Fitting a Nanobody to a Cytochrome b5 Domain Protein

A site that mixes aromatic rings with charged and hydroxyl groups poses a double problem: a binder has to cover the nonpolar surface while supplying partners for the polar atoms it removes from water. The target here, a cytochrome b5 heme-binding domain-containing protein from Chaetothyriales, presented such a site across its helices and loops. All structures described were models of the target with its binder, and all outcomes were predictions drawn from them, not measurements.

Target sequence: MSNPTIPRGYHDEPKRGHSRVPIELDKPKDDLITYRELSKCDGTDLSRPVLVAIKGTVFDVTRNAAYGSGGPYHVFAGKDPSRALAISSLKPEDCVPEWHDLEDKHKTILDEWYTYFSQCYNIMGKVAGAKNLDP

Starting nanobody: QVQLVESGGGLVQAGDSLRLSCAASGLTFSKYPMGWFRQAPGREREFVASIYWSGITLYGTDSVKGRFAISRDNAKNTMYLQMNSLKPEDTAVYYCAAGMLIPAAAAVDYWGQGTQVTVSS

Here is the predicted structure of the unmutated complex.
């Protein structure tokens, strides 16, 4: 039996058994990216990056196939799905930016997603006119 | 090389308790959301519980909530599943999982080999 304990996932890079070295990331960019521009970066056009915004911050998730076409997170690509991430939903109708009305438990989960993305993916800018920022 | 090794499974009677362990190596354990899935014969692998970096937990269904408790010990690179008041419908192979940001099997980065739990009536 091949080793099923290390399956290939949709993660943006293979994890080596050493993960003590931080992933090298670019300095965060501060460009303004409209929702229209963001929506084009949904993994359907391979000449574009795949982008996901969380609380209005735009992350480049291109190297993680999970966000690409056919991947389990594709529903988030090209969107700010902060609400869906907070409530652990894959429903397209939950992939919306608004999250401030959620319970504190869900807001904490959203912050964990934000922290994780900040450690794994380059920040490309902010969504222009975002209304879902922290206070 | 990432390895997730489950232990603590076995054959028990309805109403008994078991504690499953998942020892992780080859990854920075504290940086991963961790969880448990289970698979009964002829069924799809189903989400049981997950625990995030901060210790916040999610549970799959009402049938496990209140009976099962997930925890993690980052110093030991080990995750646990305390299973109380076991029922025959809990019979399954239980899999340790790492890296799933949403509780879906397709989103799991790393799987363990599984440990059998059998609950007899």

Residues are numbered sequentially along each chain, not by an antibody scheme. Each candidate was made from, and compared with, the best design so far, called the parent.

At the start, the binder's CDR2 loop lay against a target helix, with W53 on the target's E112 and Y116, and Y52, I56 and L58 around the target's I109. In CDR3, L101 and I102 lay among target aromatics, including Y73 and W113.

The first candidate, S54→D in CDR2, was predicted to bind worse. The parent's serine hydrogen-bonded to the target's E112, whereas the aspartate variant could not be placed reliably. Repulsion between neighboring carboxylates was a plausible cause, and serine was kept.

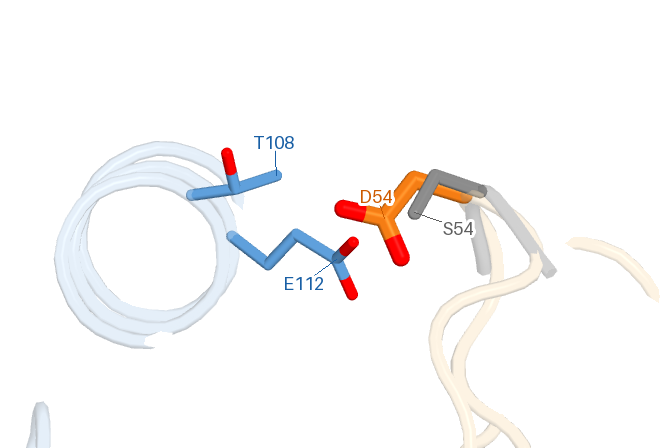
S54→D overlaid on the parent's pose, with the old side chain gray, the new one orange, and target residues T108 and E112 blue. Throughout, dashed lines are the polar contacts of just the one model drawn; the text goes by what most predictions agree on, which may be fewer bonds.

W53→M, also in CDR2, was expected to enhance affinity. Tryptophan had rested on the target's E112 and Y116; methionine stayed against E112 and added a backbone hydrogen bond to it, as did the binder's S54. In the shifted pose, binder P33 reached target Y116 and binder A106 reached target P72, while binder T57 and P103 lost their contacts with target K105 and S88. The slimmer, flexible side chain may have let the loop's backbone approach the helix. This candidate became the parent.

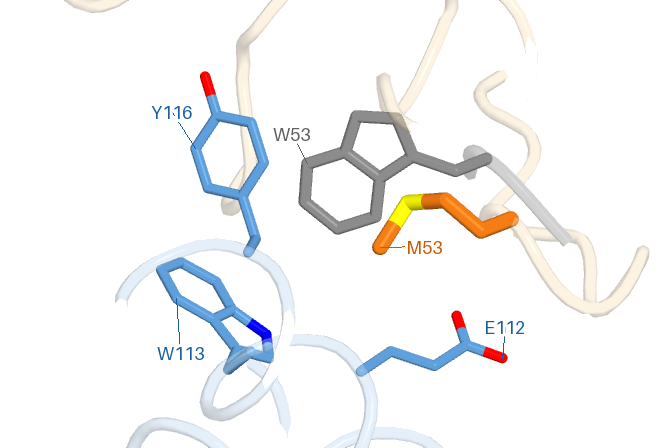
W53→M beside target residues E112, W113 and Y116.

The calculation disfavored I102→G in CDR3. Isoleucine had nestled among the target's F76, S88, L90 and W113, its backbone hydrogen-bonded to Y73. Glycine only grazed S88. The binder moved, and although its M100 found target W113, its L101 left W113 and Y116. Emptying a largely nonpolar pocket probably cost more than the new contacts returned.

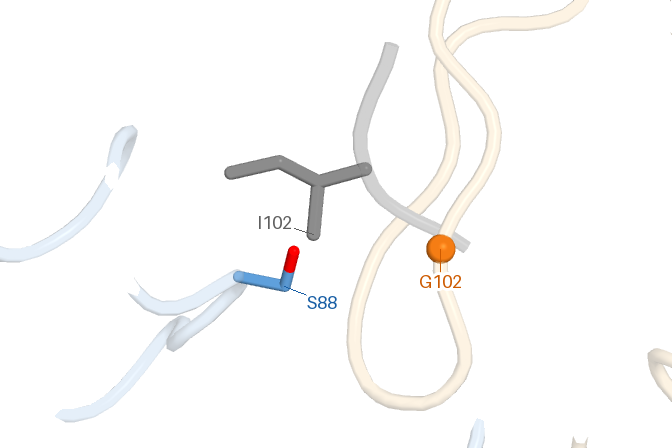
I102→G near target S88, with the parent overlaid on the new pose.

With L101→H, the nanobody was expected to be a weaker binder. Leucine had lain against the target's W113 and Y116 and made a backbone hydrogen bond to Y73. The histidine variant gave no dependable arrangement to inspect, but a polar imidazole is costlier to take out of water and may have suited this aromatic surface less well.

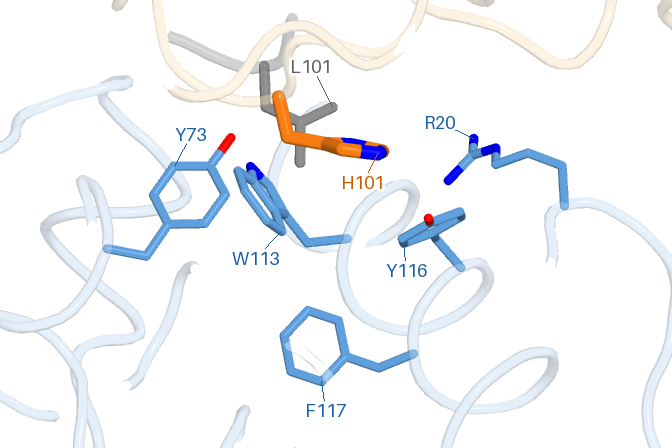
L101→H among target residues R20, Y73, W113, Y116 and F117.

The pair S54→N/A106→Y was predicted to bind far worse. In the parent, S54 bonded to the target's E112 through both side chain and backbone, while A106 in CDR3 touched target P72 and made a backbone hydrogen bond to target Y10. Both mutations added bulk where small residues sat close to the target. Crowding was possible, but the modeled complex was too uncertain to show it, and neither mutation could be blamed alone.

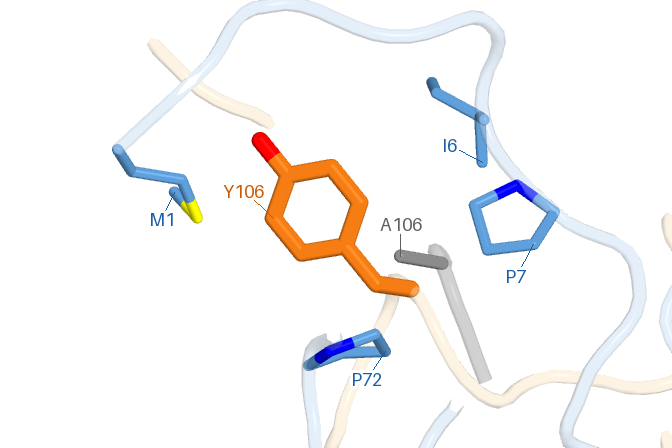
A106→Y with target residues M1, I6, P7 and P72.

S54→L was expected to reduce affinity. Leucine has no hydroxyl to offer the target's E112, and no trustworthy pose emerged. Since a neutral replacement was disfavored as well as an acidic one, repulsion could not be the whole explanation at this position. The results suggested a need for a small hydrogen-bond donor.

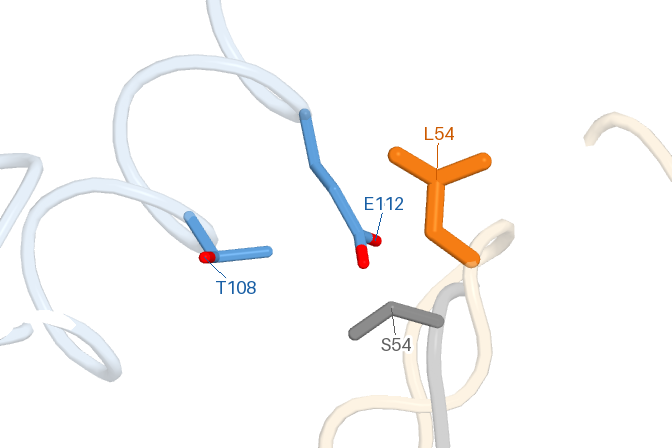
S54→L next to target residues T108 and E112.

I102→Y left predicted binding about the same. Of isoleucine's target partners, tyrosine retained only S88. As the pose shifted, binder L101 left target W113 and Y116, binder M100 took over both, and binder I56 met target K105. These gains may have offset the losses, with the ring supplying bulk that glycine had lacked. The parent kept isoleucine.

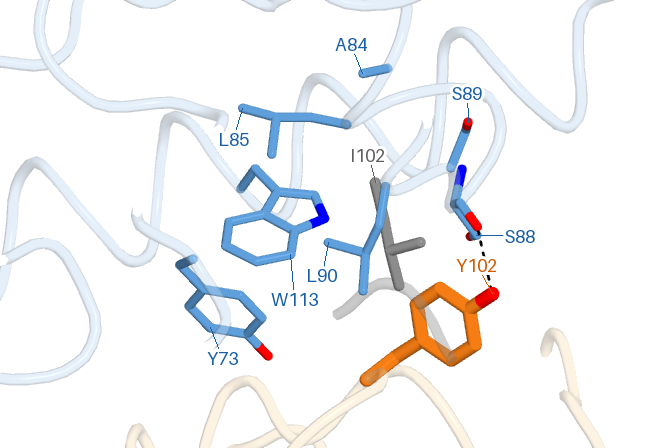
I102→Y amid target residues including Y73, S88, L90 and W113.

Y52→F/L101→Y was neither favored nor disfavored by the calculation. Phenylalanine preserved the CDR2 packing against the target's I109 and E112 but, lacking a hydroxyl, gave up the hydrogen bond to S88. Tyrosine at 101 still covered target W113 and Y116, although binder positions 101 and 102 lost their backbone bonds to target Y73. The retained nonpolar packing may have mattered more than those bonds. Neither mutation was carried forward.

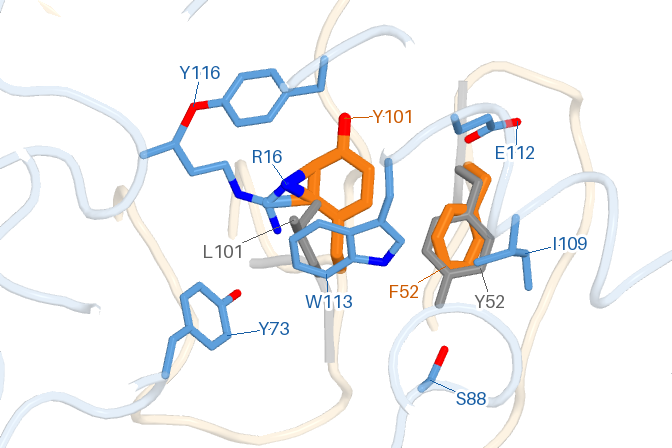
Y52→F/L101→Y with target residues including Y73, S88, I109, E112, W113 and Y116.

S54→E/D109→G was expected to reduce affinity sharply. The parent's S54 bonded to target E112, and its D109, in CDR3, hydrogen-bonded to target Y116. The candidate had no well-defined placement. It put an acid beside an acid and also removed a hydrogen-bond acceptor, so either change, or both, could have been responsible.

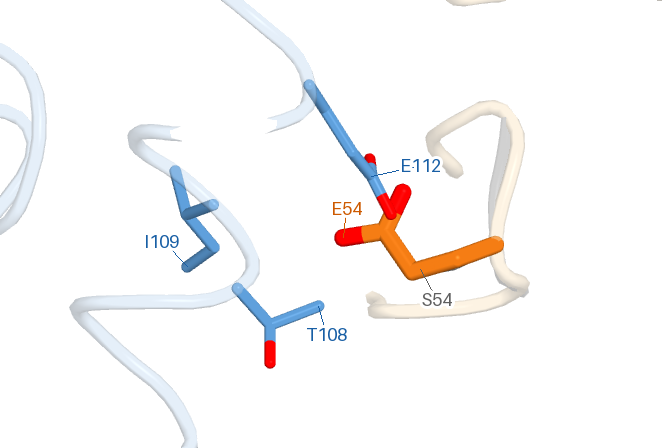
S54→E overlaid on the parent's pose, near target residues T108, I109 and E112.

Y52→A/I102→L was expected to make a much weaker binder. Y52 had spanned the target's S88, I109 and E112, and I102 had occupied the pocket by target F76, L90 and W113. No reliable contacts could be assigned afterward. Alanine removed an entire ring, while leucine moved a branch point without changing size. Lost packing was a reasonable inference, although the two effects could not be separated.

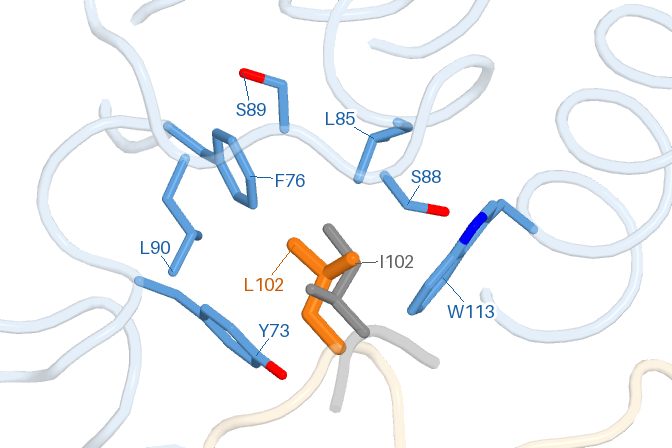
I102→L surrounded by target residues including Y73, F76, S88, L90 and W113.

The calculation strongly disfavored Y52→N/L101→T. The original side chains had covered the target's I109 and E112 from CDR2, and its W113 and Y116 from CDR3. Their replacements were shorter and more polar, and the binder's position became uncertain. In contrast to the earlier aromatic pair at these positions, this pair probably supplied too little nonpolar surface.

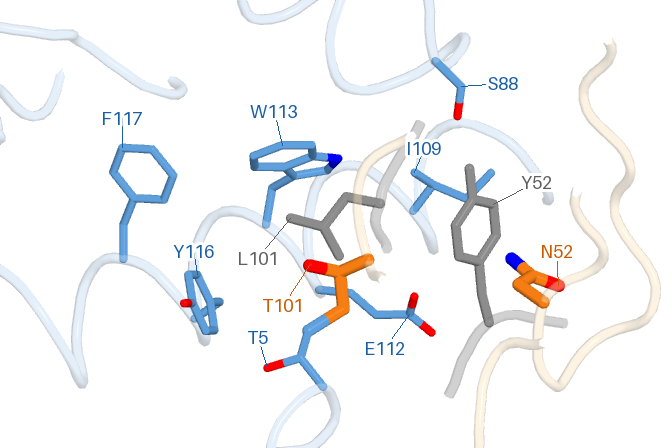
Y52→N/L101→T with target residues including S88, I109, E112, W113 and Y116.

A107→G/Y110→I, both in CDR3, was predicted to bind better. Alanine had rested on the target's P72 and Y73, and glycine merely brushed Y73. Tyrosine at 110 had no consistent partner in the parent, whereas isoleucine met target S19. The pose shifted, adding a backbone hydrogen bond from binder K31 to target Q119 and packing from binder I56 and D109 onto target K105 and Y116, respectively. Binder Y52 lost its bond to target S88. A more flexible, less bulky loop may have let the whole nanobody settle differently. Both mutations passed into the new parent.

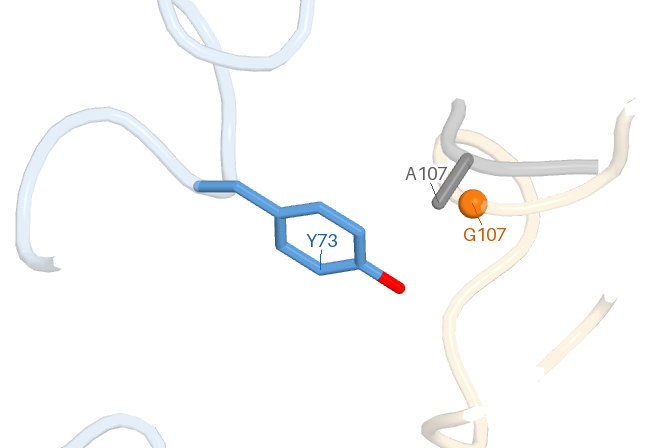
A107→G near target Y73, with the parent overlaid on the new pose.

L101→I was favored by the calculation. Leucine in this parent lay against the target's W113, while isoleucine only skimmed Y73; next door, binder M100 gained contact with target E112. The contacts did not readily explain the improvement. Isoleucine branches closer to the backbone and may have helped shape the loop while keeping it nonpolar. This candidate became the parent.

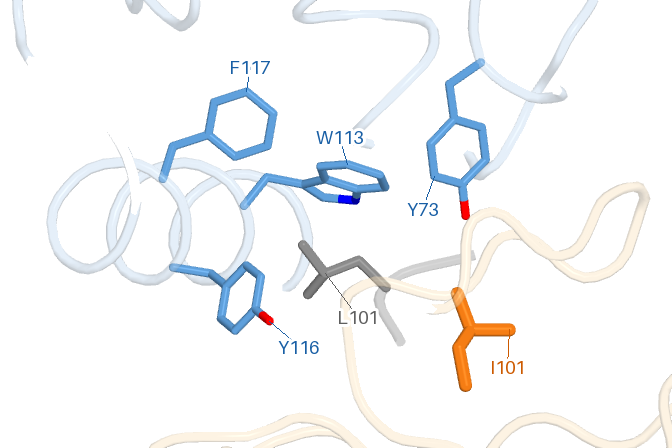
L101→I beside target residues Y73, W113, Y116 and F117.

I110→Y, which restored the starting residue, was predicted to bind worse. Isoleucine by now made only glancing contact with the target's G17 and S19. Tyrosine leaned on target R20, but the binder shifted, and its framework R45 and CDR3 A106 both lost target I6. The larger ring seemed to gain a local contact at the expense of others. This comparison supported isoleucine at 110 in this background, leaving the separate value of G107 unknown.

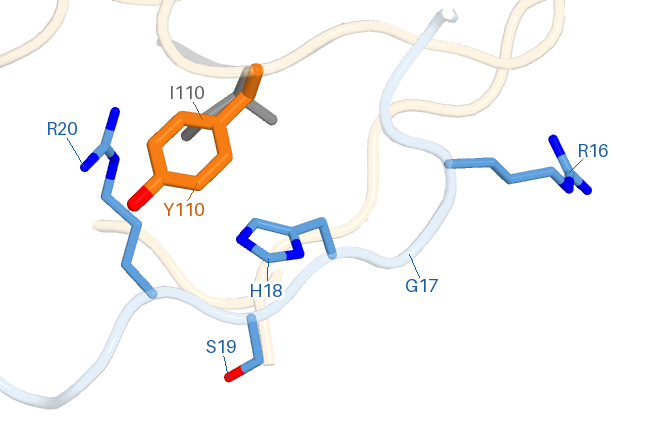
I110→Y along the target stretch from R16 to R20.

D109→N was expected to reduce affinity greatly. Aspartate had hydrogen-bonded to the target's N64 and Y116 and lain against the Y116 ring. Asparagine instead touched target E13 and P14 and bonded to Y73. In the altered pose, binder K31, P33 and R45 lost target Q119, Y116 and I6, respectively. Because the two side chains are nearly the same size, the carboxylate's charge or its ability to accept hydrogen bonds through both oxygens probably helped orient the binder. Aspartate stayed.

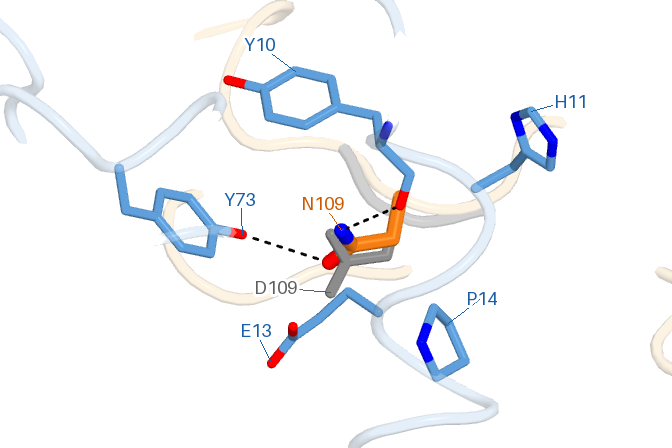
D109→N with target residues Y10, H11, E13, P14 and Y73, the parent overlaid on the new pose.

T57→G/I110→V was predicted to bind much worse. Threonine in CDR2 had lightly touched the target's K105, and glycine had no lasting partner. Valine grazed target K15, H18 and R20 in place of G17 and S19. As the pose moved, binder A106 traded target I6 for Y10 and P72, binder R45 also left I6, and binder D109 lost its bond to target N64. Such light contacts at the mutated positions hardly explained so large an effect, and altered loop shape from either mutation may have contributed. The parent was retained.

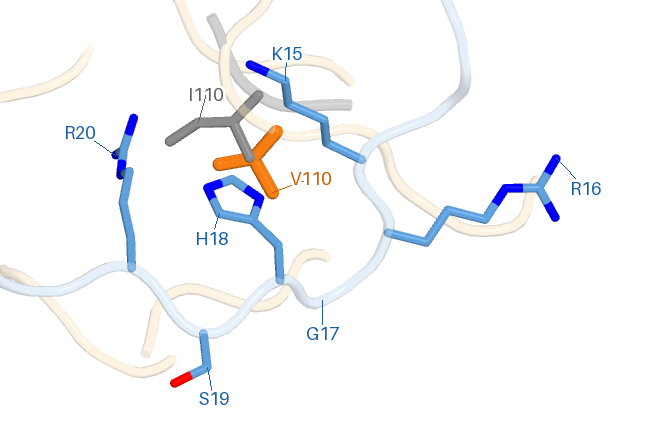
I110→V along the target stretch from K15 to R20.

The best design overall was therefore W53→M/L101→I/A107→G/Y110→I. It was expected to be a far stronger binder than the starting nanobody, although its interface was modeled with only moderate confidence.

Final nanobody: QVQLVESGGGLVQAGDSLRLSCAASGLTFSKYPMGWFRQAPGREREFVASIYMSGITLYGTDSVKGRFAISRDNAKNTMYLQMNSLKPEDTAVYYCAAGMIIPAAAGVDIWGQGTQVTVSS

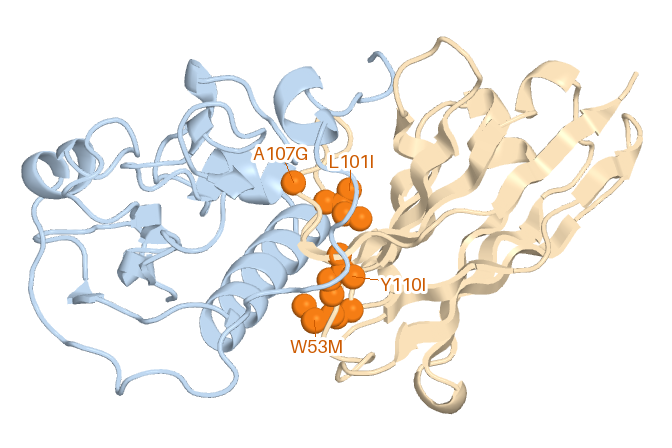
The whole final complex, with the target pale blue, the binder pale orange, and side chains that differ from the start as orange spheres.

For this target, the predictions favored a binder that held the helix bearing I109, E112, W113 and Y116 with both CDR2 and CDR3. In CDR2, that meant an aromatic ring at 52, methionine over tryptophan at 53, and a small serine at 54 to hydrogen-bond with target E112. In CDR3, it meant a substantial, largely nonpolar side chain at 102, where isoleucine reached target F76, L90 and W113, and aspartate at 109 for target N64 and Y116. Isoleucine was preferred at 101 and 110 despite little direct contact, alongside glycine at 107. Binder M100, CDR1 and framework contacts, including a salt bridge from binder E44 to target R8, extended the modeled interface but were not tested by mutation.

The predictions argued against acidic or larger residues at binder position 54, histidine at 101, glycine at 102, asparagine at 109 and tyrosine at 110. They also disfavored both combinations that removed the ring at 52.